Target, 2,3-bisphosphoglycerate-dependent phosphoglycerate mutase: MLQKTSEKPRKSDNVLVLVRHGQSEWNRLNMFTGWKDVGLSEEGEAEAHRAGLLLKEEGLVFDSAFASTLKRAHNTLDIILGELGQGKLPTVKAAALNERDYGQLVGINKEEARKRFGADQVHVWQRSYDIAPPGGESLKDTAARVCPFFDRWIVPELQAGKNVIVVAHGNSLRSLIMELDKLTPEEVQDYSIATATPVIYRVKADGTLVEKRNLAA

Starting binder, a 125-residue nanobody (VHH): EVQLVESGGGLVEAGGSLRLSCVASGLPLGAYDMAWFRQVPGQEREFVSHISWDGGSTYYADSVKGRFTISRDNAKNAMYLQMNELKPDDTAVYYCAAGVWADGRLYGPSGSGFWGQGTQVTVSS

Predicted starting complex, target first:
């Protein structure tokens, strides 16, 4: 009896792409920004276009897209999706993905903050995992909102085999990457992510994240 | 562990007032849209009110407009529903929910959000 072997459906890996927004006006001015809704600089827009072109050269097509509610993040996402020909892809904007809140430091130039509060104190506020600036968040506090959002809204998309892009911020993404890469508090303090530089995780058929790379690095 | 806990329910005469509270642990509510729903046994959950993560937008079901007021206090990690001029038709279990609100529901692949266990409101004639 000839039995045609049923072909297993090919299960290709999918991707999670994380992008820190392009340079903002307050990044250009070296200011603590947090939740202040500052827009992209001209260079930030150019960086976002370049990130979109890099992702296009990878042949990536996204099924789901997430950003913070802050316009520098969702505008970066819009520019990237435009370069990919996916400008009509629905996007989810979530405050859970917003930048670390810098509290009373918001709007202060970083060099002026060092003069005003002391370099050691500013270093502690910028670097410490669990110490927050007055009225703001520590990195631990940021993770407490970012990670449950990722687990409840983004992981199911990845487990369904979807390609997902997330555009957020330097510290909000560091809080997430700490969980994904299993970094210690000390290791995450030394971790940096450049503006508009895509970080790509390959996702296996069972939903596990493997193989991390920076696209332009 | 994320947990939302409602309180402030109880028995009240028609025309009376109640104030419901929803307090979270394990989740900073200020990063989430919030909503109140209610459910009468044997019926589907009914939307009552919504408040955006920053408190800048509020929405009410037609049946409660002018009588109910939603608010939030992110410093206390809490959301509230002030319920005035209560009617017997307001009798239900009231649930708080947190998430990303779109199209009359919490957004997500499973339609999931963070939900409380509910608090009973009973309005007698």
């Amino acid at each position: 009896m000839l039995q045609k072997t049923s072909e297993k459906p090919r299960k290709s890996d999918n991707v999670l792409v994380l992008v820190r927004h392009g340079q903002s006006e307050w990044n250009r001015l070296n200011m603590f920004t947090g939740w202040k809704d500052v827009g992209l600089s001209e260079e930030g827009e150019a960086e976002a276009h370049r990130a979109g072109l890099l992702l296009k050269e990878e042949g990536l097509v996204f099924d789901s897209a997430f950003a913070s509610t802050l316009k520098r993040a969702h505008n970066t996402l819009d520019i990237i999706l435009g370069e990919l020909g996916q400008g009509k892809l629905p996007t989810v904007k979530a405050a859970a993905l917003n930048e670390r809140d810098y509290g009373q430091l918001v709007g202060i130039n970083k060099e002026e903050a060092r003069k005003r509060f002391g370099a050691d104190q500013v270093h502690v506020w910028q670097r410490s995992y669990d110490i927050a600036p007055p009225g703001g968040e520590s990195l631990k506090d940021t993770a407490a909102r970012v990670c449950p959002f990722f687990d409840r809204w983004i992981v199911p998309e990845l487990q369904a085999g979807k390609n997902v892009i997330v555009v957020a911020h330097g510290n909000s993404l560091r809080s997430l990457i700490m969980e994904l890469d299993k970094l210690t508090p000390e290791e995450v303090q030394d971790y940096s992510i450049a503006t508009a530089t895509p970080v790509i995780y390959r996702v296996k058929a069972d939903g596990t994240l493997v193989e991390k790379r920076n696209l332009a690095a | 562990e994320v947990q939302l806990v409602e309180s402030g329910g109880g028995l009240v005469e028609a025309g009376g007032s109640l104030r419901l509270s929803c307090v979270a642990s394990g989740l900073p509510l200020g990063a989430y849209d919030m909503a109140w729903f209610r459910q009468v046994p044997g019926q589907e959950r009914e939307f009552v009110s919504h408040i955006s993560w920053d408190g800048g937008s509020t929405y009410y079901a037609d049946s409660v407009k002018g009588r109910f007021t939603i608010s939030r206090d992110n410093a206390k990690n809490a959301m509230y529903l002030q319920m005035n001029e209560l009617k017997p038709d307001d009798t239900a279990v009231y649930y708080c929910a947190a998430g990303v609100w779109a199209d009359g529901r919490l957004y997500g692949p499973s339609g999931s959000g963070f939900w409380g266990q509910g608090t009973q409101v009973t309005v007698s004639s």

The site took in a target strand (V92 to A94), helical residues A95, A96, A144, R145, F149, R152 and W153, and loop residues including W35 and T69. The binder's CDR1 lay against target A96, R145 and F149, its CDR2 residue W53 met target W35, T69 and A95, and its CDR3 covered target V92, R152 and W153. Numbering is sequential along each chain and follows no antibody scheme.

All structures and outcomes here were computed, and none was measured at the bench. Each mutant was built on and compared with the reference, meaning the best design up to that point, initially the starting binder.

P28K+G108R+G113A had this predicted consequence for complex formation: a large loss. Binder P28 had rested on target A144 and R145, binder G108 had grazed target W153, and the backbone of binder G113 had hydrogen-bonded to target R152. The mutant could not be placed reliably. Added positive charge near the target arginines may have hurt, but no replacement was tested alone.

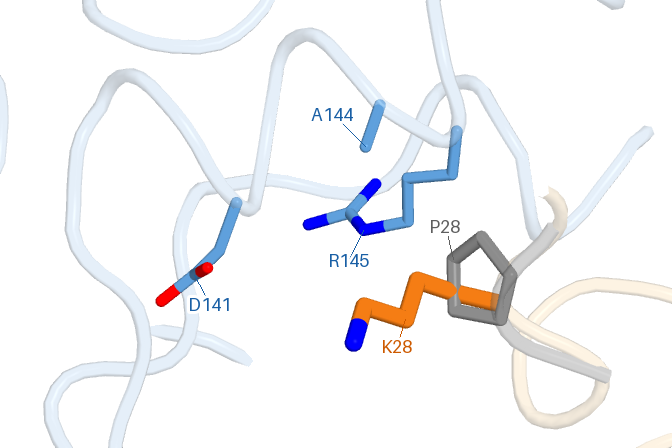
P28K laid onto the reference pose near target D141, A144 and R145, with the old side chain gray, the new one orange and target residues blue. Dashes in these pictures mark polar contacts in a single prediction; the description keeps to bonds found in a majority of the models.

When the binder took on G113K+F114M, the result was a large loss of predicted binding. Binder F114 had sat against target P148, R152 and W153, next to the backbone bond from binder G113, and no dependable pose remained. Losing the aromatic ring and bringing a lysine close to target R152 were both plausible causes.

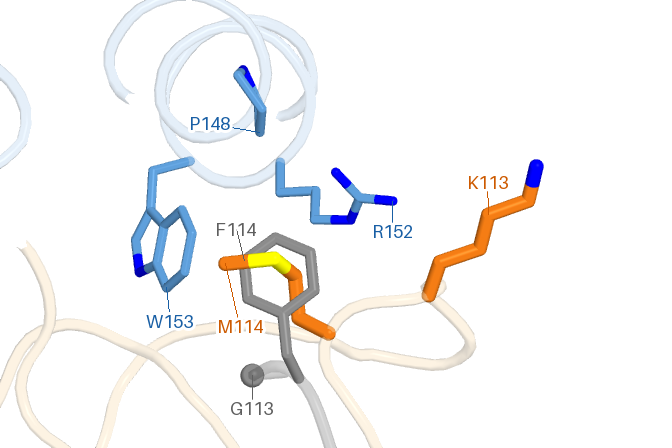
F114M and G113K with target P148, R152 and W153.

Basically, Y32F+F114L pushed predicted binding far downward. Binder Y32 had touched target F149 and hydrogen-bonded to the backbone of target R145. Phenylalanine lacks the hydroxyl for that bond, and leucine at binder position 114 offers no flat ring to target R152 and W153. With the mutant's pose uncertain, either could have been responsible.

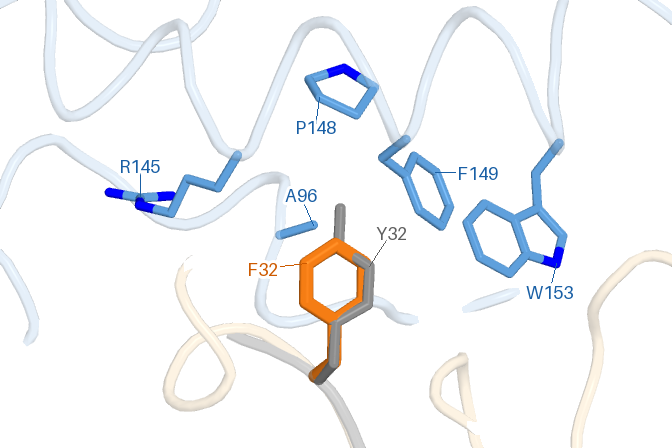
Y32F with target A96, R145, P148, F149 and W153.

Introducing P28I+G108L gave an improvement in predicted binding, and this mutant became the reference. Binder I28 kept the contacts with target A144 and R145, while binder L108 still only brushed target W153. Elsewhere, binder P109 gained target R152 and W153, binder L27 left target P148, and binder Y32 lost both target A96 and its bond to target R145. The contacts at the replaced positions did not explain the gain.

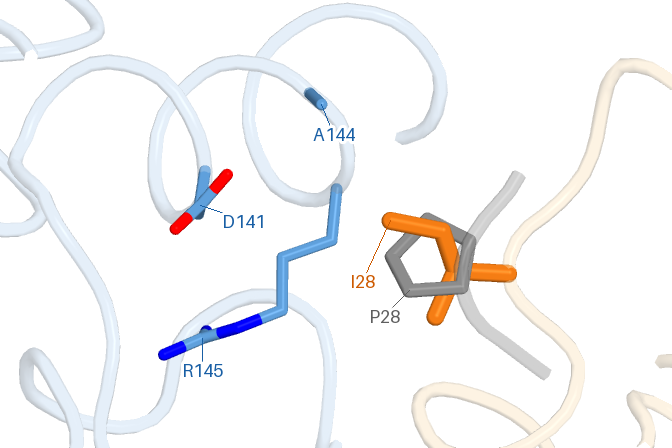
P28I with target D141, A144 and R145.

For A31F+Y32F+G111D, the computed consequence was a large loss of binding. Binder A31 had fitted against target A96 and R145, with a backbone-to-backbone hydrogen bond to the former. Binder Y32 had met target F149, and binder G111 had skimmed target R152. No convincing complex emerged. A phenyl ring may have been too bulky where the backbones ran so close, although the other replacements could have contributed.

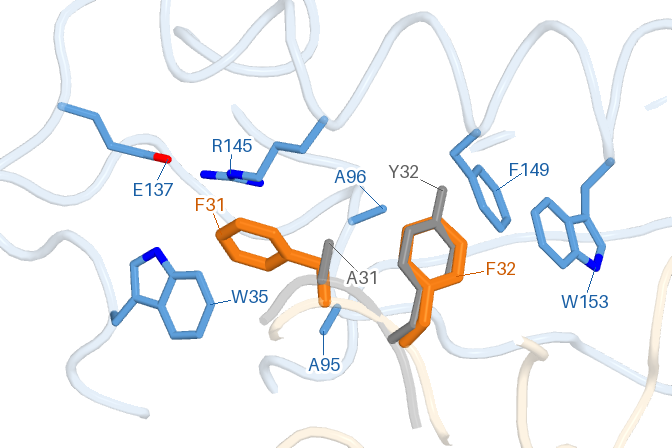
A31F and Y32F with target W35, A95, A96, E137, R145, F149 and W153.

With W101I in the binder, the result was a steep fall in predicted binding. Neither tryptophan nor isoleucine held a lasting contact with the target, and binder Y32 and F114 even gained contact with target W153. The contacts left this loss unexplained; an effect on the shape of CDR3 in this background was one possibility.

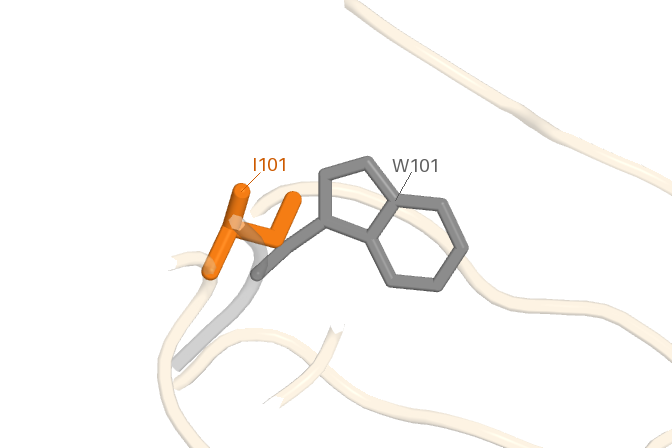
W101I, with no target residue near enough to be drawn.

In short, P109L+S110A+S112Y drove modelled binding sharply downward. Binder P109 had leaned on target R152 and W153, and the backbone of binder S112 had bonded to target R152, whereas binder S110 had no regular partner. The mutant found no trustworthy placement. Giving up a rigid proline and adding a large tyrosine may have disturbed this stretch of loop.

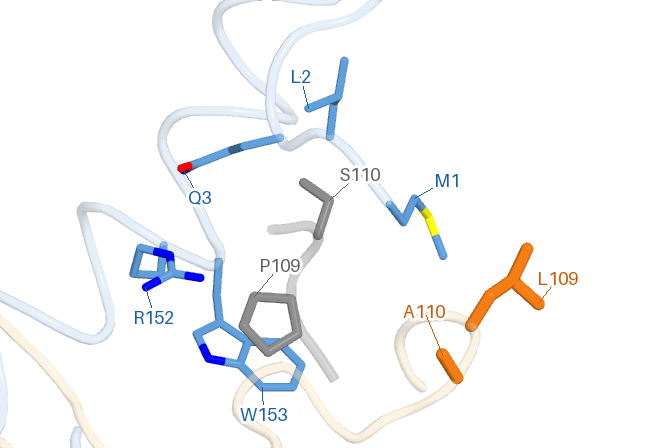
P109L and S110A laid onto the reference pose, with target M1, L2, Q3, R152 and W153.

Introducing G30R+V100P+W101I brought an improvement in predicted binding, and all three were carried into the new reference. Binder G30 had hardly reached target A95, but R30 lay against target W35 and formed salt bridges with target D101 and E137, despite the like charge of target R145 nearby. Binder P100 kept valine's contacts with target V92 and W153 and added target A94 and F149. Binder I101 made a backbone-to-backbone hydrogen bond with target K93. In addition, binder Y32 gained target W153, binder Y107 gained target V92, and binder S112 bonded to the backbone of target R152.

W101I had been very unfavorable alone, so its companions mattered. Proline may have set the neighboring backbone in line with the target strand, but its share could not be separated from that of the arginine.

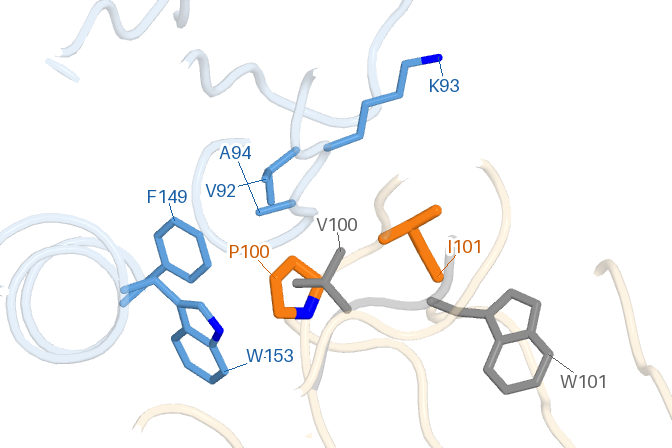
V100P and W101I with target V92, K93, A94, F149 and W153.

G113V had this predicted consequence for complex formation: essentially no difference, so the reference stayed. The hydrogen bond to target R152 came from the backbone and survived the new side chain. Nearby gains and losses may have cancelled: binder G111 acquired a backbone bond to target R152 as binder S112 lost one, and binder I101 settled against target K93 as binder P100 left target A94.

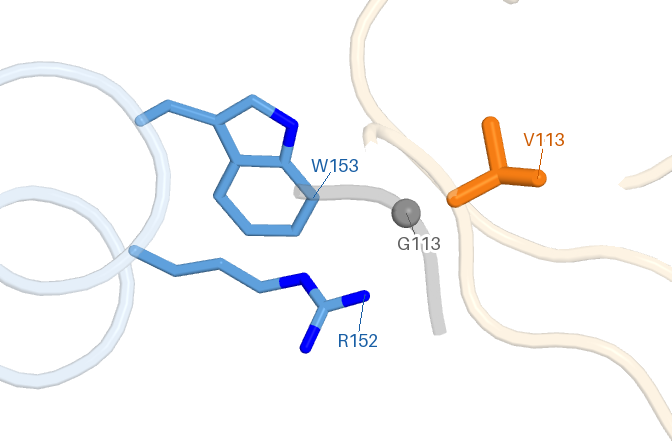
G113V with target R152 and W153.

When the binder took on I28W+Y107R, the result was a loss of predicted binding. Binder W28 did not keep isoleucine's hold on target A144 and R145. Binder R107 retained target V92 and formed a salt bridge with target E157, but gave up tyrosine's contact with target W153. Binder S112 and G113 also lost hydrogen bonds to target R152. The new charge pair apparently did not repay these losses.

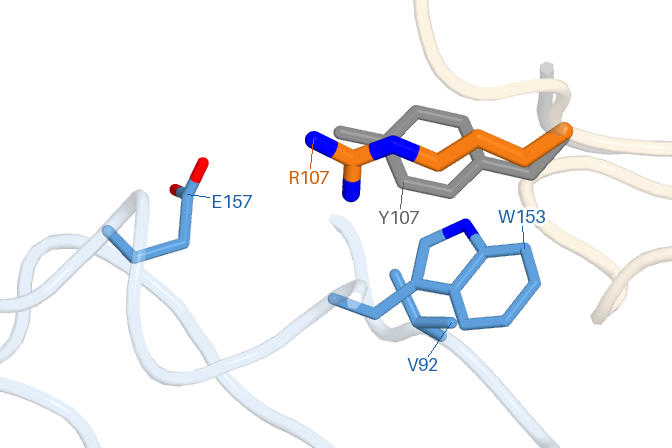
Y107R with target V92, W153 and E157.

Basically, W53H+A98W+I101A left predicted binding about where it was, and the replacements were not kept. Binder H53 met target W35, T69 and A95 as tryptophan had, and binder A101 preserved the backbone bond to target K93. Binder W98 pressed against target R152 and W153, where alanine had only grazed the latter. Binder S112 lost its contacts with those same residues, which may have offset the gain.

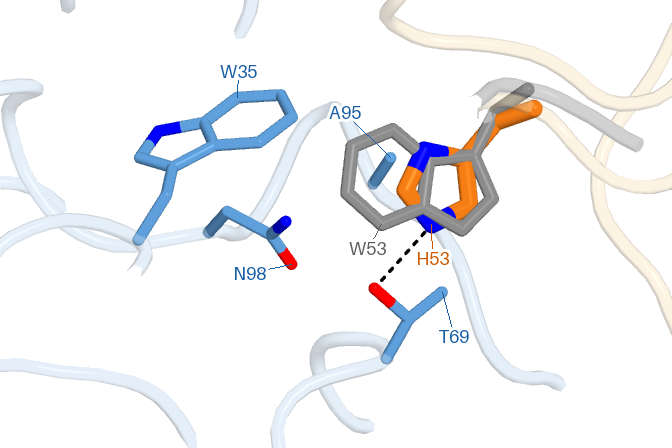
W53H with target W35, T69, A95 and N98.

Introducing R30Q+Y107R+P109G produced a severe decline in predicted binding, with no reliable pose. Neutral glutamine could not reproduce the salt bridges from binder R30 to target D101 and E137. Binder Y107 and P109 had both covered target W153, and glycine would also be expected to loosen the loop. Any of these could have contributed.

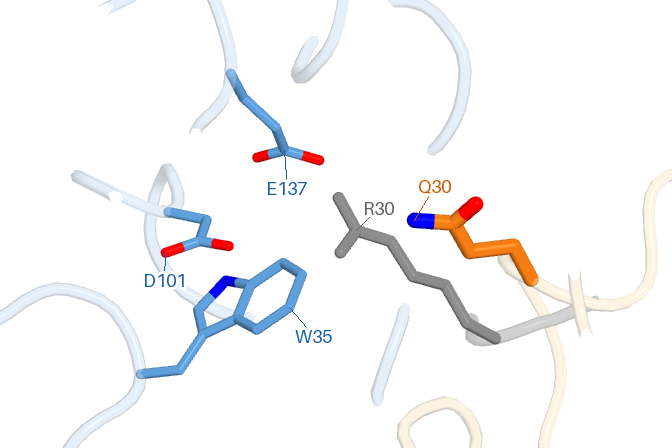
R30Q with target W35, D101 and E137.

For W53I+G111L+S112T, the computed consequence was a loss of binding. Where binder W53 had spanned target W35, T69 and A95, isoleucine only just reached the last of these. Binder T112 stayed on target W153 but lacked serine's hydrogen bonds with target R152, and binder L111 remained as marginal there as glycine. The losses at binder positions 53 and 112 were the likelier causes.

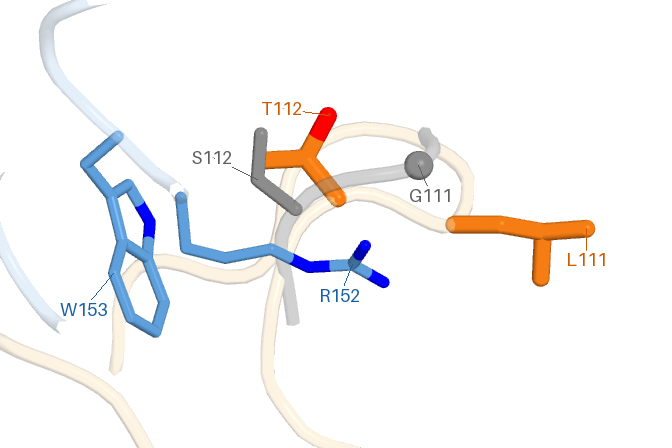
S112T and G111L with target R152 and W153.

With Y32N+Y107D in the binder, the result was a large drop in predicted binding. Both binder tyrosines had lain against target W153, with Y107 also covering target V92, and the mutant had no well-defined placement. Short polar or charged side chains were presumably poor partners for this hydrophobic patch.

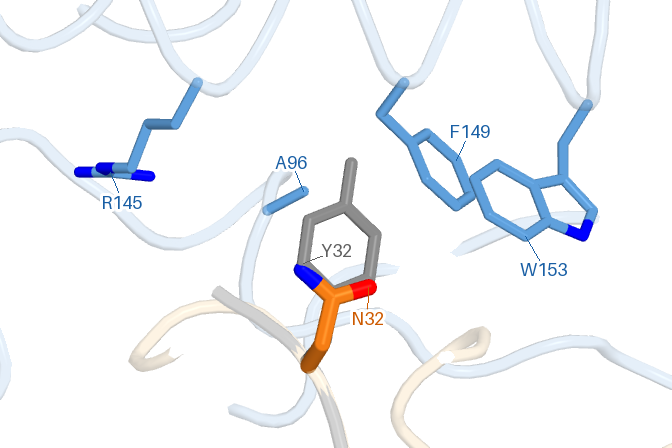
Y32N laid onto the reference pose, with target A96, R145, F149 and W153.

Put simply, F114Y pushed predicted binding upward, and this mutant became the reference. Binder Y114 lay against target R152 and W153 just as phenylalanine had. As the only replacement, it could be credited with the gain. The added hydroxyl may have suited the polar surroundings of the arginine, but no new contact appeared to explain the result.

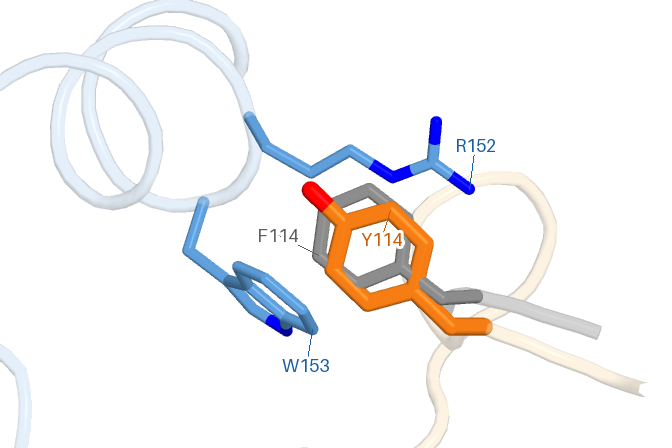
F114Y with target R152 and W153.

Introducing Y32N+S112Y+G113E gave a large decline in expected binding. In the reference, binder Y32 touched target F149, while binder S112 and G113 hydrogen-bonded with target R152. The mutant could not be positioned with confidence, even though glutamate can pair with arginine. Removing a ring in CDR1 or crowding the small CDR3 residues may have outweighed any such attraction.

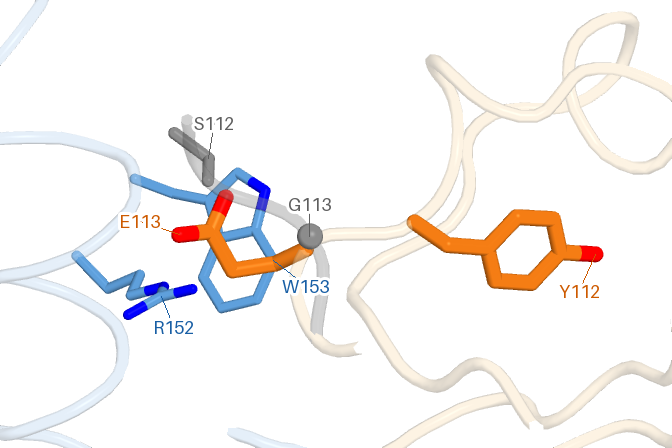
S112Y and G113E laid onto the reference pose, with target R152 and W153.

A102S+Y107R had this predicted consequence for complex formation: a loss. Binder A102 had lightly touched target T91 and V92, and serine added a hydrogen bond to the backbone of the former. Binder R107 kept target V92 and W153 and bridged to target E157. However, binder S112 lost its bonds with target R152 and its contact with target W153, which may have cost more than the new polar contacts returned.

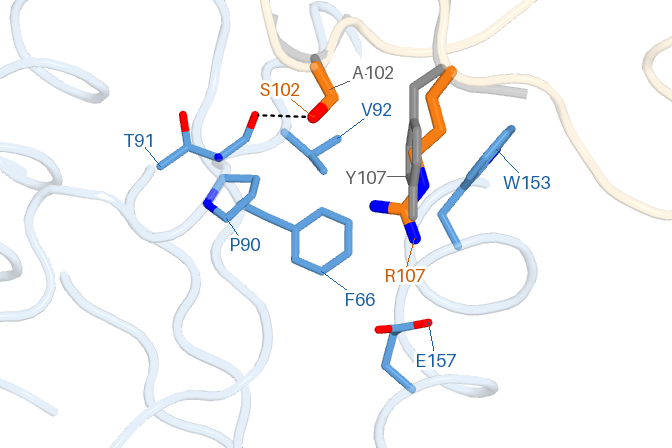
Y107R and A102S with target F66, P90, T91, V92, W153 and E157.

The best design overall carried P28I+G30R+V100P+W101I+G108L+F114Y. Its interface was modelled with confidence, and its predicted binding was far better than that of the starting binder.

Final binder: EVQLVESGGGLVEAGGSLRLSCVASGLILRAYDMAWFRQVPGQEREFVSHISWDGGSTYYADSVKGRFTISRDNAKNAMYLQMNELKPDDTAVYYCAAGPIADGRLYLPSGSGYWGQGTQVTVSS

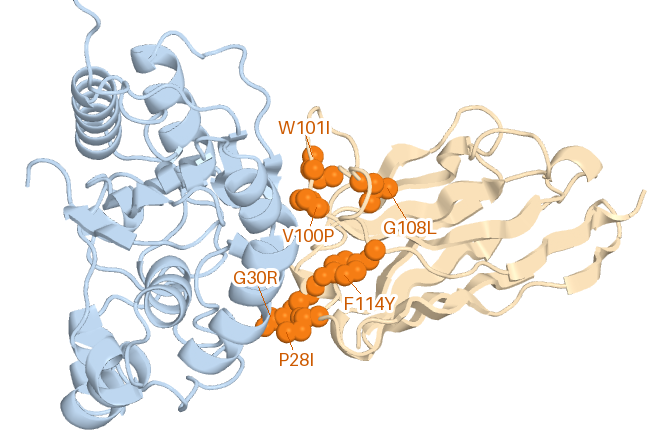
The whole final complex, with the target pale blue, the binder pale orange and the side chains that differ from the start as orange spheres.

The predictions favored a binder that covered target V92, F149 and W153 with rings, supplied by binder Y32, P100, Y107, P109 and Y114, with tyrosine preferred to phenylalanine at 114. They also favored backbone hydrogen bonds from binder A31 to target A96 and from binder position 101 to target K93, together with a small serine at binder 112 beside target R152. Across the rest of the site, the favored binder had an aliphatic residue at 28, an arginine at 30 reaching target E137, and an aromatic ring at 53 against target W35 and T69. Valine was tolerated at binder 113, as was histidine at binder 53 in combination.

The predictions disfavored W101I without its companions. They also went against mutants that removed rings from binder 32, 53, 107, 109 or 114, put large aromatics at binder 28, 31 or 112, or placed charges at binder 28, 107 or 113, even when a salt bridge formed. Most of these preferences came from combined replacements, so they apply more firmly to the combinations than to any one position.